# Reading a Nanobody Interface, One Substitution at a Time

The target is an E2F/DP family winged-helix DNA-binding domain-containing protein from Pterygota.

Target sequence: MADNQQSRFEKSLGLLTIRFVSLLQKAKDGVLDLKIAADMLAVRQKRRIYDITNVLEGIGLIEKKSKNSIQWK

Starting nanobody, with both chains numbered sequentially from their first residue: QVQLVESGGGSVQAGGSLRLSCAASGRTDGIIYMAWFRQAPGKERENVAVILLIADRTYYAESVKGRFTISRDNAKNTVYLQMNSLKPEDTAVYYCAATFALSLHYSRPERYSYWGQGTQVTVSS

Predicted complex (target, then binder):
Amino acid sequence: MADNQQSRFEKSLGLLTIRFVSLLQKAKDGVLDLKIAADMLAVRQKRRIYDITNVLEGIGLIEKKSKNSIQWK
Amino acid sequence: QVQLVESGGGSVQAGGSLRLSCAASGRTDGIIYMAWFRQAPGKERENVAVILLIADRTYYAESVKGRFTISRDNAKNTVYLQMNSLKPEDTAVYYCAATFALSLHYSRPERYSYWGQGTQVTVSS
Repeated sequence: MADNQQSRFEKSLGLLTIRFVSLLQKAKDGVLDLKIAADMLAVRQKRRIYDITNVLEGIGLIEKKSKNSIQWK
Repeated sequence: QVQLVESGGGSVQAGGSLRLSCAASGRTDGIIYMAWFRQAPGKERENVAVILLIADRTYYAESVKGRFTISRDNAKNTVYLQMNSLKPEDTAVYYCAATFALSLHYSRPERYSYWGQGTQVTVSS
């Protein structure tokens, strides 16, 4: 029971991450505004976006450009 | 559910090459990392290589850098491990693994929810 719920949550976060990276791949000059990303992905909790960007920054894929934007590193 | 099937293992002399394959099937949409791990008798399972699928970013254990290459073929949902300049120390059961979790700890086996049954690689001197 608990394992199935965590598996579904992880798949949902994984799919959200893939959609997020797709937006970044399409972004002009490789820069993505996080408010725009949250709106386009229909994310109500901004923490989910920061969970994604924190990990992507930590693995060296992106970097902060400004308070509310990120870019390819 | 995701099923992973490894193939390509075998015996080879030191200095030789092998190519392992991992075919993924089932509900594979959303997989974030796929990885190769290995386990020699009496040792802990250790990460060999990882690929971040959405960006094709790869990471390698220090012991295999320059000798092993992880890659993938989207058309077949298959991940490969090309192993060159093999050494007796590379002898192990090699496992393919997958996770839907985005994590900084992509080299830790406990972060992976799906595993193949493994394929034996034996390197003789």

Every structure here is a computed prediction, and so is every change in binding, which a model judges from those structures; nothing has been measured.

## Where CDR3 and CDR2 meet the target

Begin with the starting nanobody as the parent, the design each candidate must beat. Near the end of CDR3, the binder's Y114 makes only light contact with the target's S7. Replace it with arginine, Y114R. How would you classify this candidate: affinity-enhancing, affinity-reducing, or neutral toward the target?

Neutral, by prediction. R114 settles into no lasting contact with the target. Since Y114 contributes little to begin with, there is probably little to lose. The parent stays as it is.

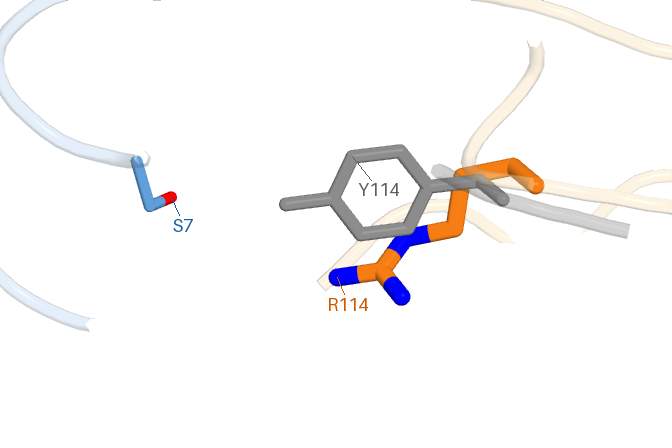
Close-up of Y114R near the target's S7, with the old side chain in gray, the new one in orange and the target in blue. In every panel, a dashed line is a polar contact in that particular model; some don't hold up in repeat predictions, and the text doesn't count them.

Move to CDR2, where the binder's L52 lightly touches the target's I59 and L61. The substitution is L52S, a small polar side chain for a larger oily one. Relative to the parent, would you expect it to raise or lower binding?

Lower it, most likely, and by a large margin. The model no longer finds a placement it trusts, so there are no new contacts to interpret. Serine probably suits these hydrophobic neighbors poorly, though such light contacts don't fully explain so large a loss. The parent is unchanged.

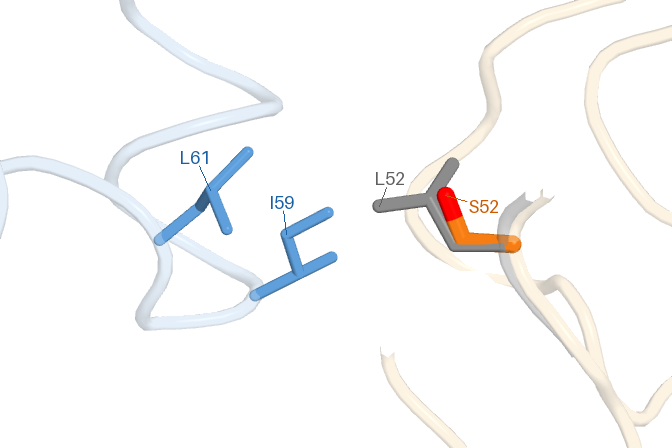
Close-up of L52S, laid onto the earlier design's pose, with the target's I59 and L61.

Now CDR3 again. The binder's L102 packs against T17, I52, V55 and L56 of the target. The candidate carries L102G, which removes the side chain altogether. Could it give the binder a tighter hold?

No, a much looser hold is predicted. Again the model offers no reliable placement. The likely reason is simple: glycine has no side chain with which to replace leucine's hydrophobic packing. The parent remains.

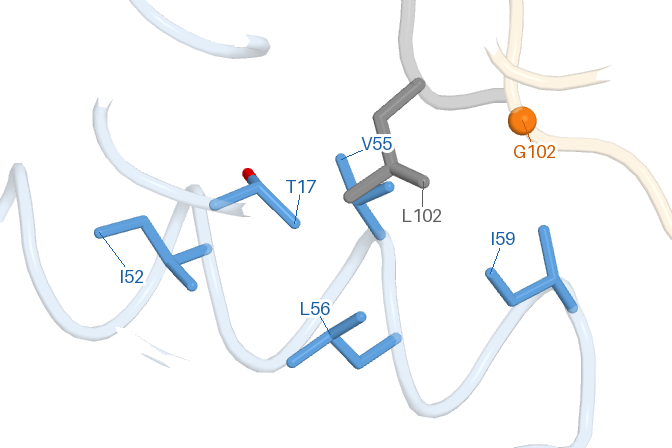
Close-up of L102G with the target's T17, I52, V55, L56 and I59.

## CDR1 and the residues around it

In CDR1, the binder's G30 lies lightly against the target's G14, L15 and I18. Substitute valine, G30V, and a bare position gains a small oily side chain. Does that favor or disfavor binding to the target?

It does neither, according to the prediction. V30 keeps only a light touch on I18, while the binder's neighboring I32 now packs against I18 as well. The added bulk seems to find no firm contact of its own. The parent is retained.

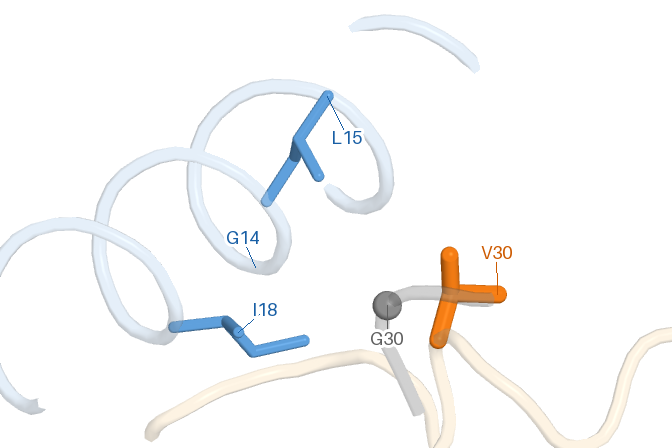
Close-up of G30V with the target's G14, L15 and I18.

What if two positions change together? The binder's Y33, in CDR1, lightly touches the target's I59, and its L104, in CDR3, packs against V55 and G58. The candidate combines Y33R with L104A. Is it affinity-enhancing, affinity-reducing, or neutral?

Affinity-reducing, and strongly so, by prediction. No dependable placement emerges. Alanine offers less hydrophobic surface than leucine, and arginine brings charge close to an oily residue, so either change could plausibly hurt. The pair cannot tell us which does. Neither goes forward.

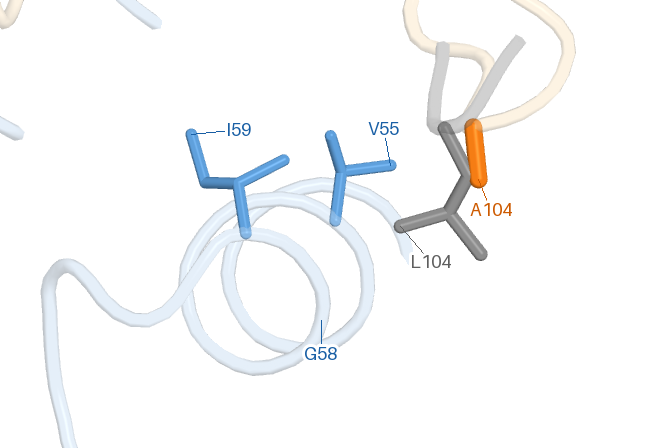
Close-up of L104A with the target's V55, G58 and I59.

Consider another pair. Y33F removes a hydroxyl from the residue that brushes the target's I59. A101R puts a long, positively charged side chain where the binder's small A101 packs against the target's E10. Would you expect the two together to raise or lower binding relative to the parent?

Neither; binding would likely stay about where it is. R101 does form a salt bridge with E10, as opposite charges can, and still packs against it. F33 has no lasting contact with the target, and the binder's L102 loses its packing on L56. Perhaps gain and loss offset each other, but the pair leaves that open. The parent is kept.

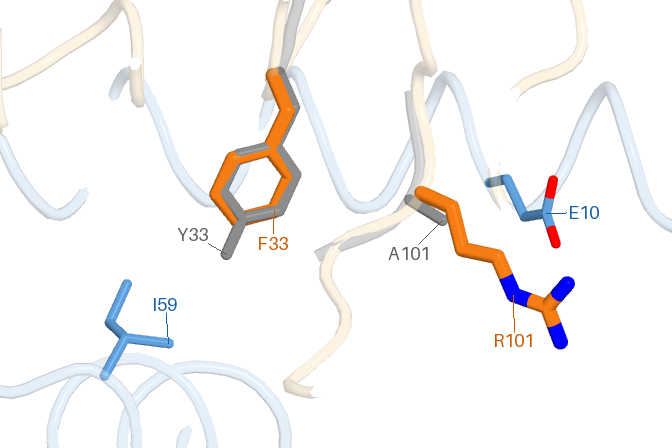
Close-up of A101R and Y33F with the target's E10 and I59.

Next, I54M and A101Y. In the parent, the binder's I54, in CDR2, packs against the target's I18 and V21, while A101 packs against E10. Could methionine and tyrosine at these positions secure a tighter hold?

No, the predicted hold stays similar. M54 keeps I18 and V21, adds T17, and its backbone hydrogen-bonds to Q25. Y101 still packs against E10. Methionine is hydrophobic like isoleucine, which may be why the contact survives, yet the extra contacts bring no predicted gain. The parent stands.

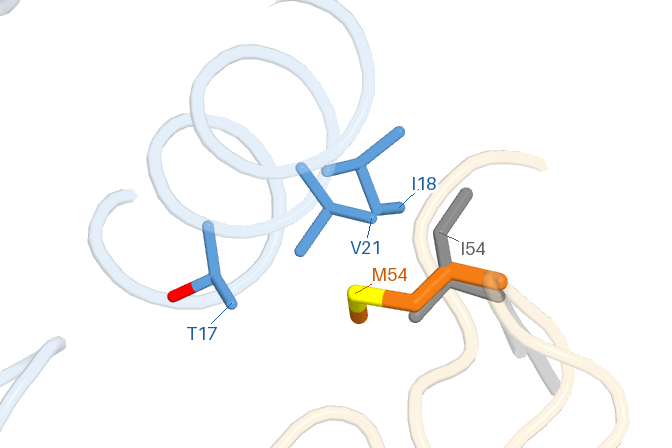
Close-up of I54M with the target's T17, I18 and V21.

Return to the binder's Y33 and its light touch on the target's I59, this time changing nothing else. The substitution is Y33K, a flexible charged side chain in place of an aromatic one. Does it favor or disfavor binding?

It disfavors binding, and the predicted loss is large. The model gives no placement firm enough to read. A positive charge is probably a poor neighbor for hydrophobic I59, although one light contact hardly accounts for the whole effect. The parent is unchanged.

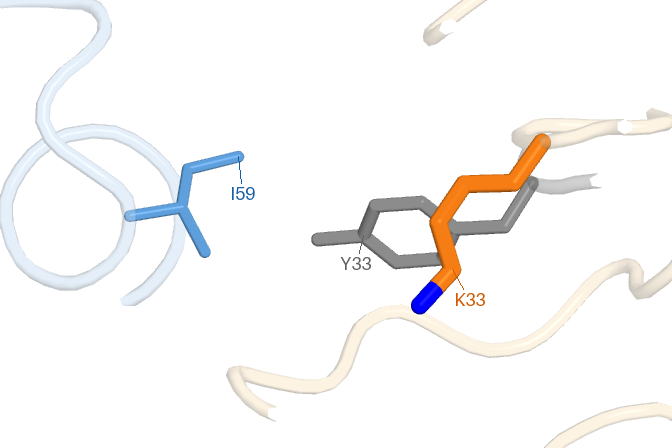
Close-up of Y33K with the target's I59.

## The hydrophobic patch around T17 and V55

Here, G30S and L102M arrive together. The binder's G30 lightly touches the target's G14, L15 and I18; its L102 packs against T17, I52, V55 and L56. How would you classify the pair: affinity-enhancing, affinity-reducing, or neutral?

Affinity-enhancing, by prediction. M102 packs against L13, T17 and V55, and its backbone hydrogen-bonds with the backbone of E10. S30 still only brushes L15 and I18. Elsewhere, the binder's I32 exchanges T17 for I18, and F100 no longer packs against K11. Methionine is flexible and hydrophobic, which may suit this patch, but the pair doesn't isolate its share. Both substitutions are carried forward: the parent now has S30 and M102.

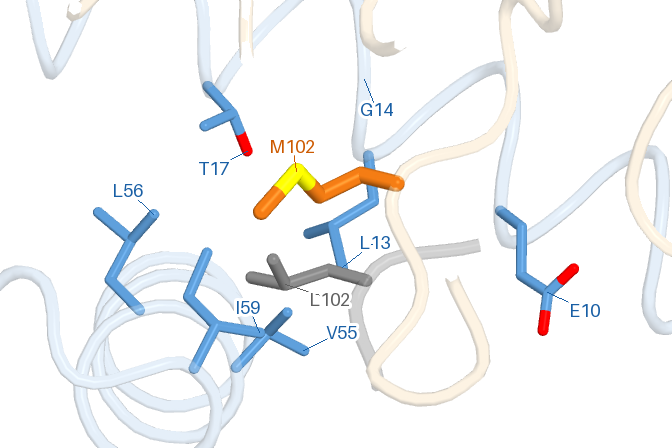
Close-up of L102M with the target's E10, L13, G14, T17, V55, L56 and I59.

With that new parent, look at R57D and A101D. The side chain of the binder's R57, in CDR2, hydrogen-bonds to the backbone of the target's G60 and packs against L61. A101 packs against E10. Would two aspartates be expected to raise or lower binding?

Lower it, most likely, and severely. No trustworthy placement results. At 101, aspartate would bring a negative charge toward the negatively charged E10, and at 57 it is shorter than arginine and opposite in charge. Either could be responsible, and the pair can't separate them. The parent remains.

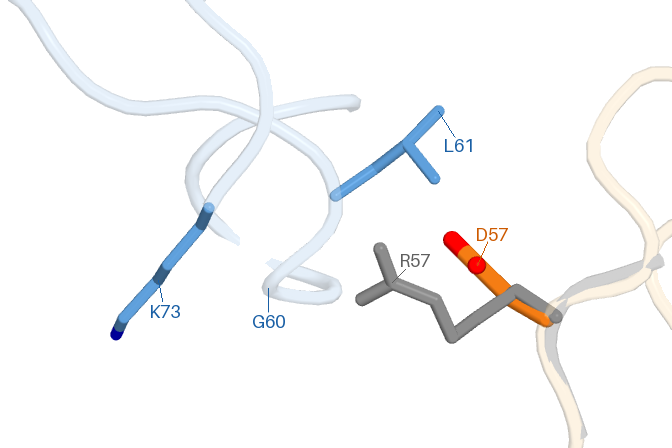
Close-up of R57D, laid onto the earlier design's pose, with the target's G60, L61 and K73.

Now take I54K with S103N. In this parent, the binder's I54 packs against the target's I18 and V21, and its backbone hydrogen-bonds to Q25. S103, in CDR3, lightly touches E10, V55 and I59. Could this candidate hold the target more tightly?

No, a far looser hold is predicted, again without a placement to rely on. Lysine's charge probably fits badly against I18 and V21, but S103N changes at the same time, so the blame is not settled. The parent is retained.

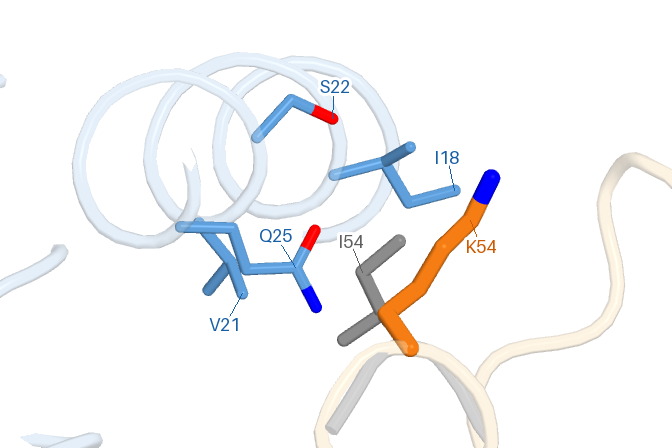
Close-up of I54K, laid onto the earlier design's pose, with the target's I18, V21, S22 and Q25.

What about L104M alone? The binder's L104 packs against the target's V55 and G58, and methionine is a longer, more flexible hydrophobic side chain. Does the substitution favor or disfavor binding?

It favors binding, by prediction. M104 keeps V55 and G58 and also packs against I59. The added hydrophobic contact is a reasonable explanation. This substitution is carried forward, so the parent now has S30, M102 and M104.

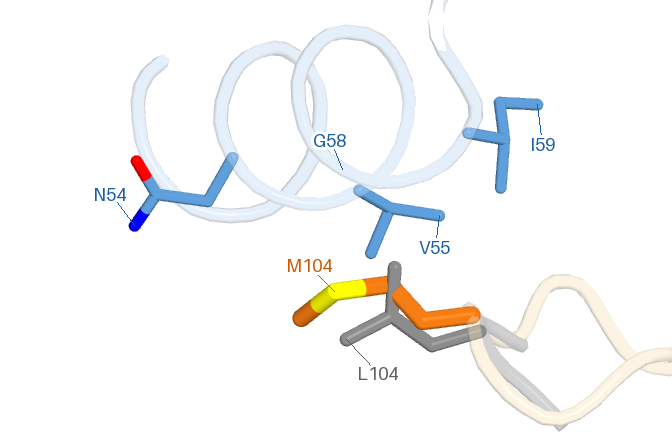
Close-up of L104M with the target's N54, V55, G58 and I59.

## CDR2 and the surface near I59 and L61

Methionine returns at 54, now accompanied by R57S. The binder's I54 packs against the target's I18 and V21, with its backbone hydrogen-bonded to Q25; the side chain of R57 hydrogen-bonds to the backbone of G60 and packs against L61. Is I54M with R57S affinity-enhancing, affinity-reducing, or neutral?

Strongly affinity-reducing, by prediction, with no placement the model can support. Recall that I54M was tolerated beside A101Y. That casts suspicion on the loss of R57, since serine is much shorter than arginine, but the earlier test had a different parent and partner. The parent stands.

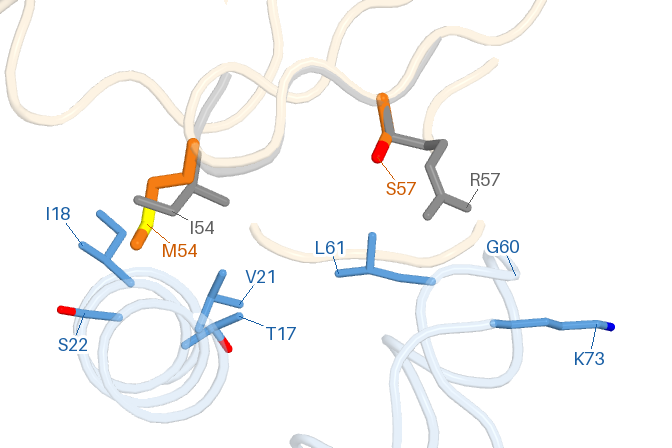
Close-up of I54M and R57S, laid onto the earlier design's pose, with the target's T17, I18, V21, S22, G60, L61 and K73.

Two tyrosines share the target's I59. The binder's Y59 packs against it and hydrogen-bonds through its side chain to that residue's backbone; Y106, in CDR3, packs against it too. Would Y59S and Y106R together be expected to raise or lower binding?

Lower it, most likely, and by a large margin. S59 keeps no lasting contact with the target. R106 still packs against I59, and the binder's M102 gains packing on L56, but neither rescues the prediction. Losing the contacts of Y59 is a plausible cause, though the pair doesn't prove it. The parent is unchanged.

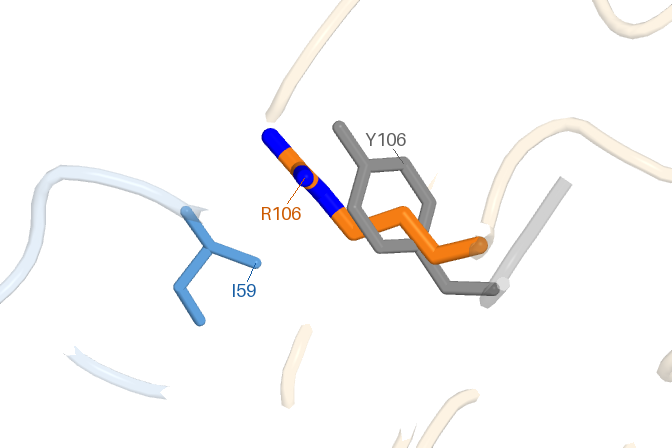
Close-up of Y106R with the target's I59.

## The charged edge at E10

We have met A101R before, paired with Y33F. Now it comes alone, on a parent whose A101 packs against the target's E10. Could it give a tighter hold this time?

Yes, a much tighter hold is predicted. R101 forms a salt bridge with E10 and packs against S7, E10 and K11, while the binder's R111 now packs against E10 too. Opposite charges probably help. Why was the earlier result flat? Y33F was present and the parent was different, so we can't say which mattered. A101R is carried forward, joining S30, M102 and M104 in the parent.

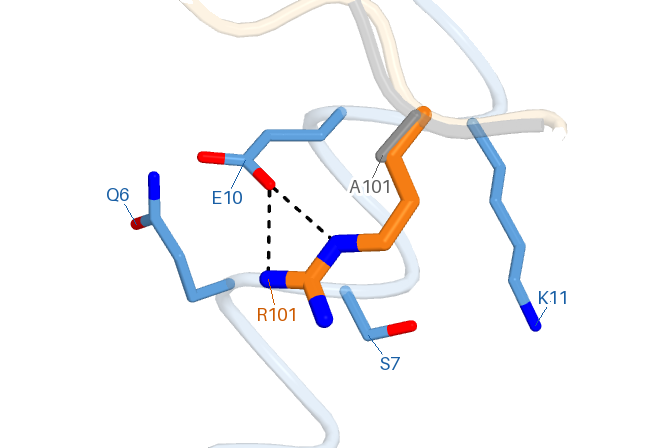
Close-up of A101R with the target's Q6, S7, E10 and K11.

That leaves two binder arginines at one glutamate. R111, in CDR3, packs against the target's E10 and forms a salt bridge with it. Substitute tryptophan, R111W. Does this favor or disfavor binding?

It disfavors binding, with a large predicted loss. W111 still packs against E10, but tryptophan is uncharged and cannot form the salt bridge. Contact alone, it seems, doesn't replace the matching charge. The parent remains.

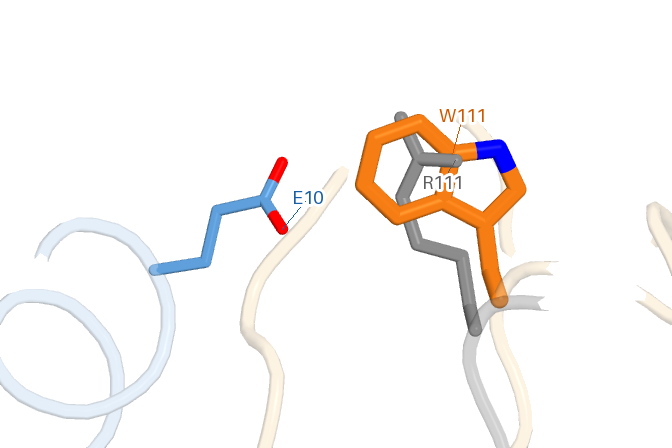
Close-up of R111W with the target's E10.

## CDR1 and CDR2 revisited

Y33V and L52A both trim side chains. The binder's Y33 lightly touches the target's I59, and L52 packs against L61. Affinity-enhancing, affinity-reducing, or neutral?

Strongly affinity-reducing, by prediction, and no placement is reliable. Both replacements are hydrophobic but smaller, so lost bulk is a likely contributor. How the loss divides between them is unknown. The parent is retained.

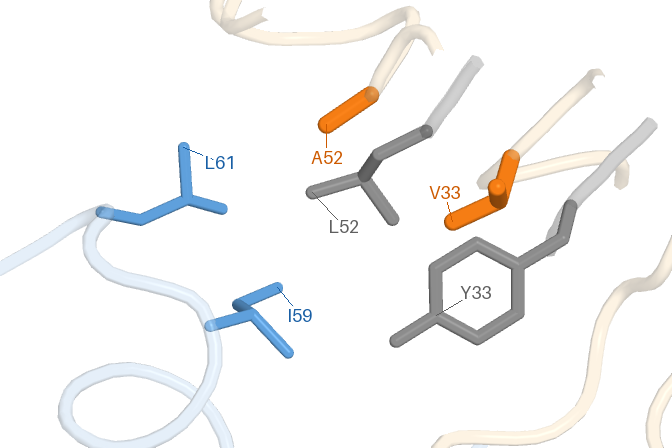
Close-up of L52A and Y33V with the target's I59 and L61.

Finally, S30K. The binder's S30 lightly touches the target's L15 and I18. Would a long, charged lysine be expected to raise or lower binding?

Neither; it would likely leave binding about the same. K30 packs against L15, perhaps through the carbon-rich part of its side chain, yet the contact brings no predicted benefit. The parent stays as it is.

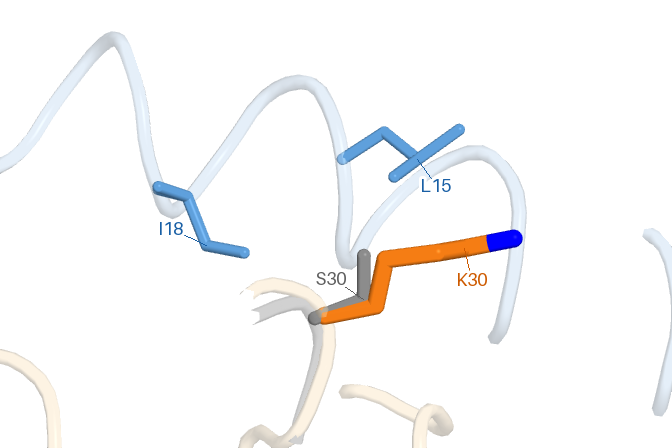
Close-up of S30K with the target's L15 and I18.

## The whole interface

The best design overall therefore carries G30S, L102M, L104M and A101R, and it is predicted to bind far more strongly than the starting nanobody.

Final sequence: QVQLVESGGGSVQAGGSLRLSCAASGRTDSIIYMAWFRQAPGKERENVAVILLIADRTYYAESVKGRFTISRDNAKNTVYLQMNSLKPEDTAVYYCAATFRMSMHYSRPERYSYWGQGTQVTVSS

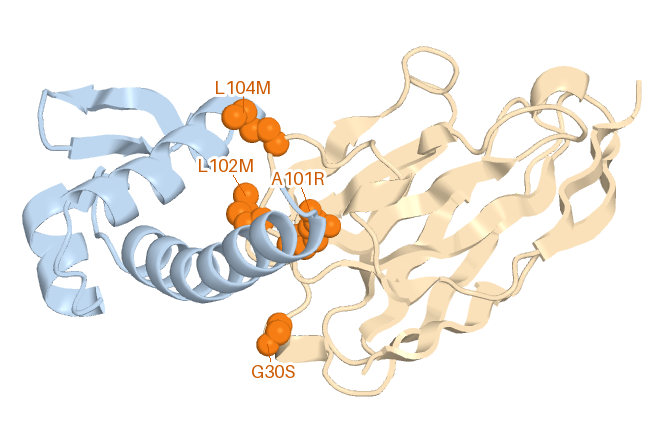
The whole final complex, with the target in pale blue, the binder in pale orange and the side chains that differ from the start as orange spheres.

## What this target wants from a binder

What do the predictions favor? First, flexible hydrophobic side chains in CDR3 against the patch around T17, V55, G58 and I59. Methionine at 104 helps on its own; methionine at 102 appears in a winning pair, while glycine there is costly.

Second, positive charge facing E10. Arginine at 101 gives a large predicted gain in the final background, and arginine at 111 should be kept. Aspartate at 101 belongs to a losing pair and is best avoided.

Third, a well-filled CDR2. Position 52 favors leucine over serine, and alanine fares badly in a pair. Position 54 appears to want a hydrophobic residue near I18 and V21. Arginine at 57 looks valuable beside G60 and L61, since both pairs that remove it lose heavily, but neither isolates it. The tyrosines at 59 and 106 are worth keeping on similar, unresolved evidence.

At 33, an aromatic residue looks safest: lysine alone is costly, and phenylalanine is tolerated in its one pairing. Positions 30 and 114 seem more forgiving, and so offer less obvious leverage.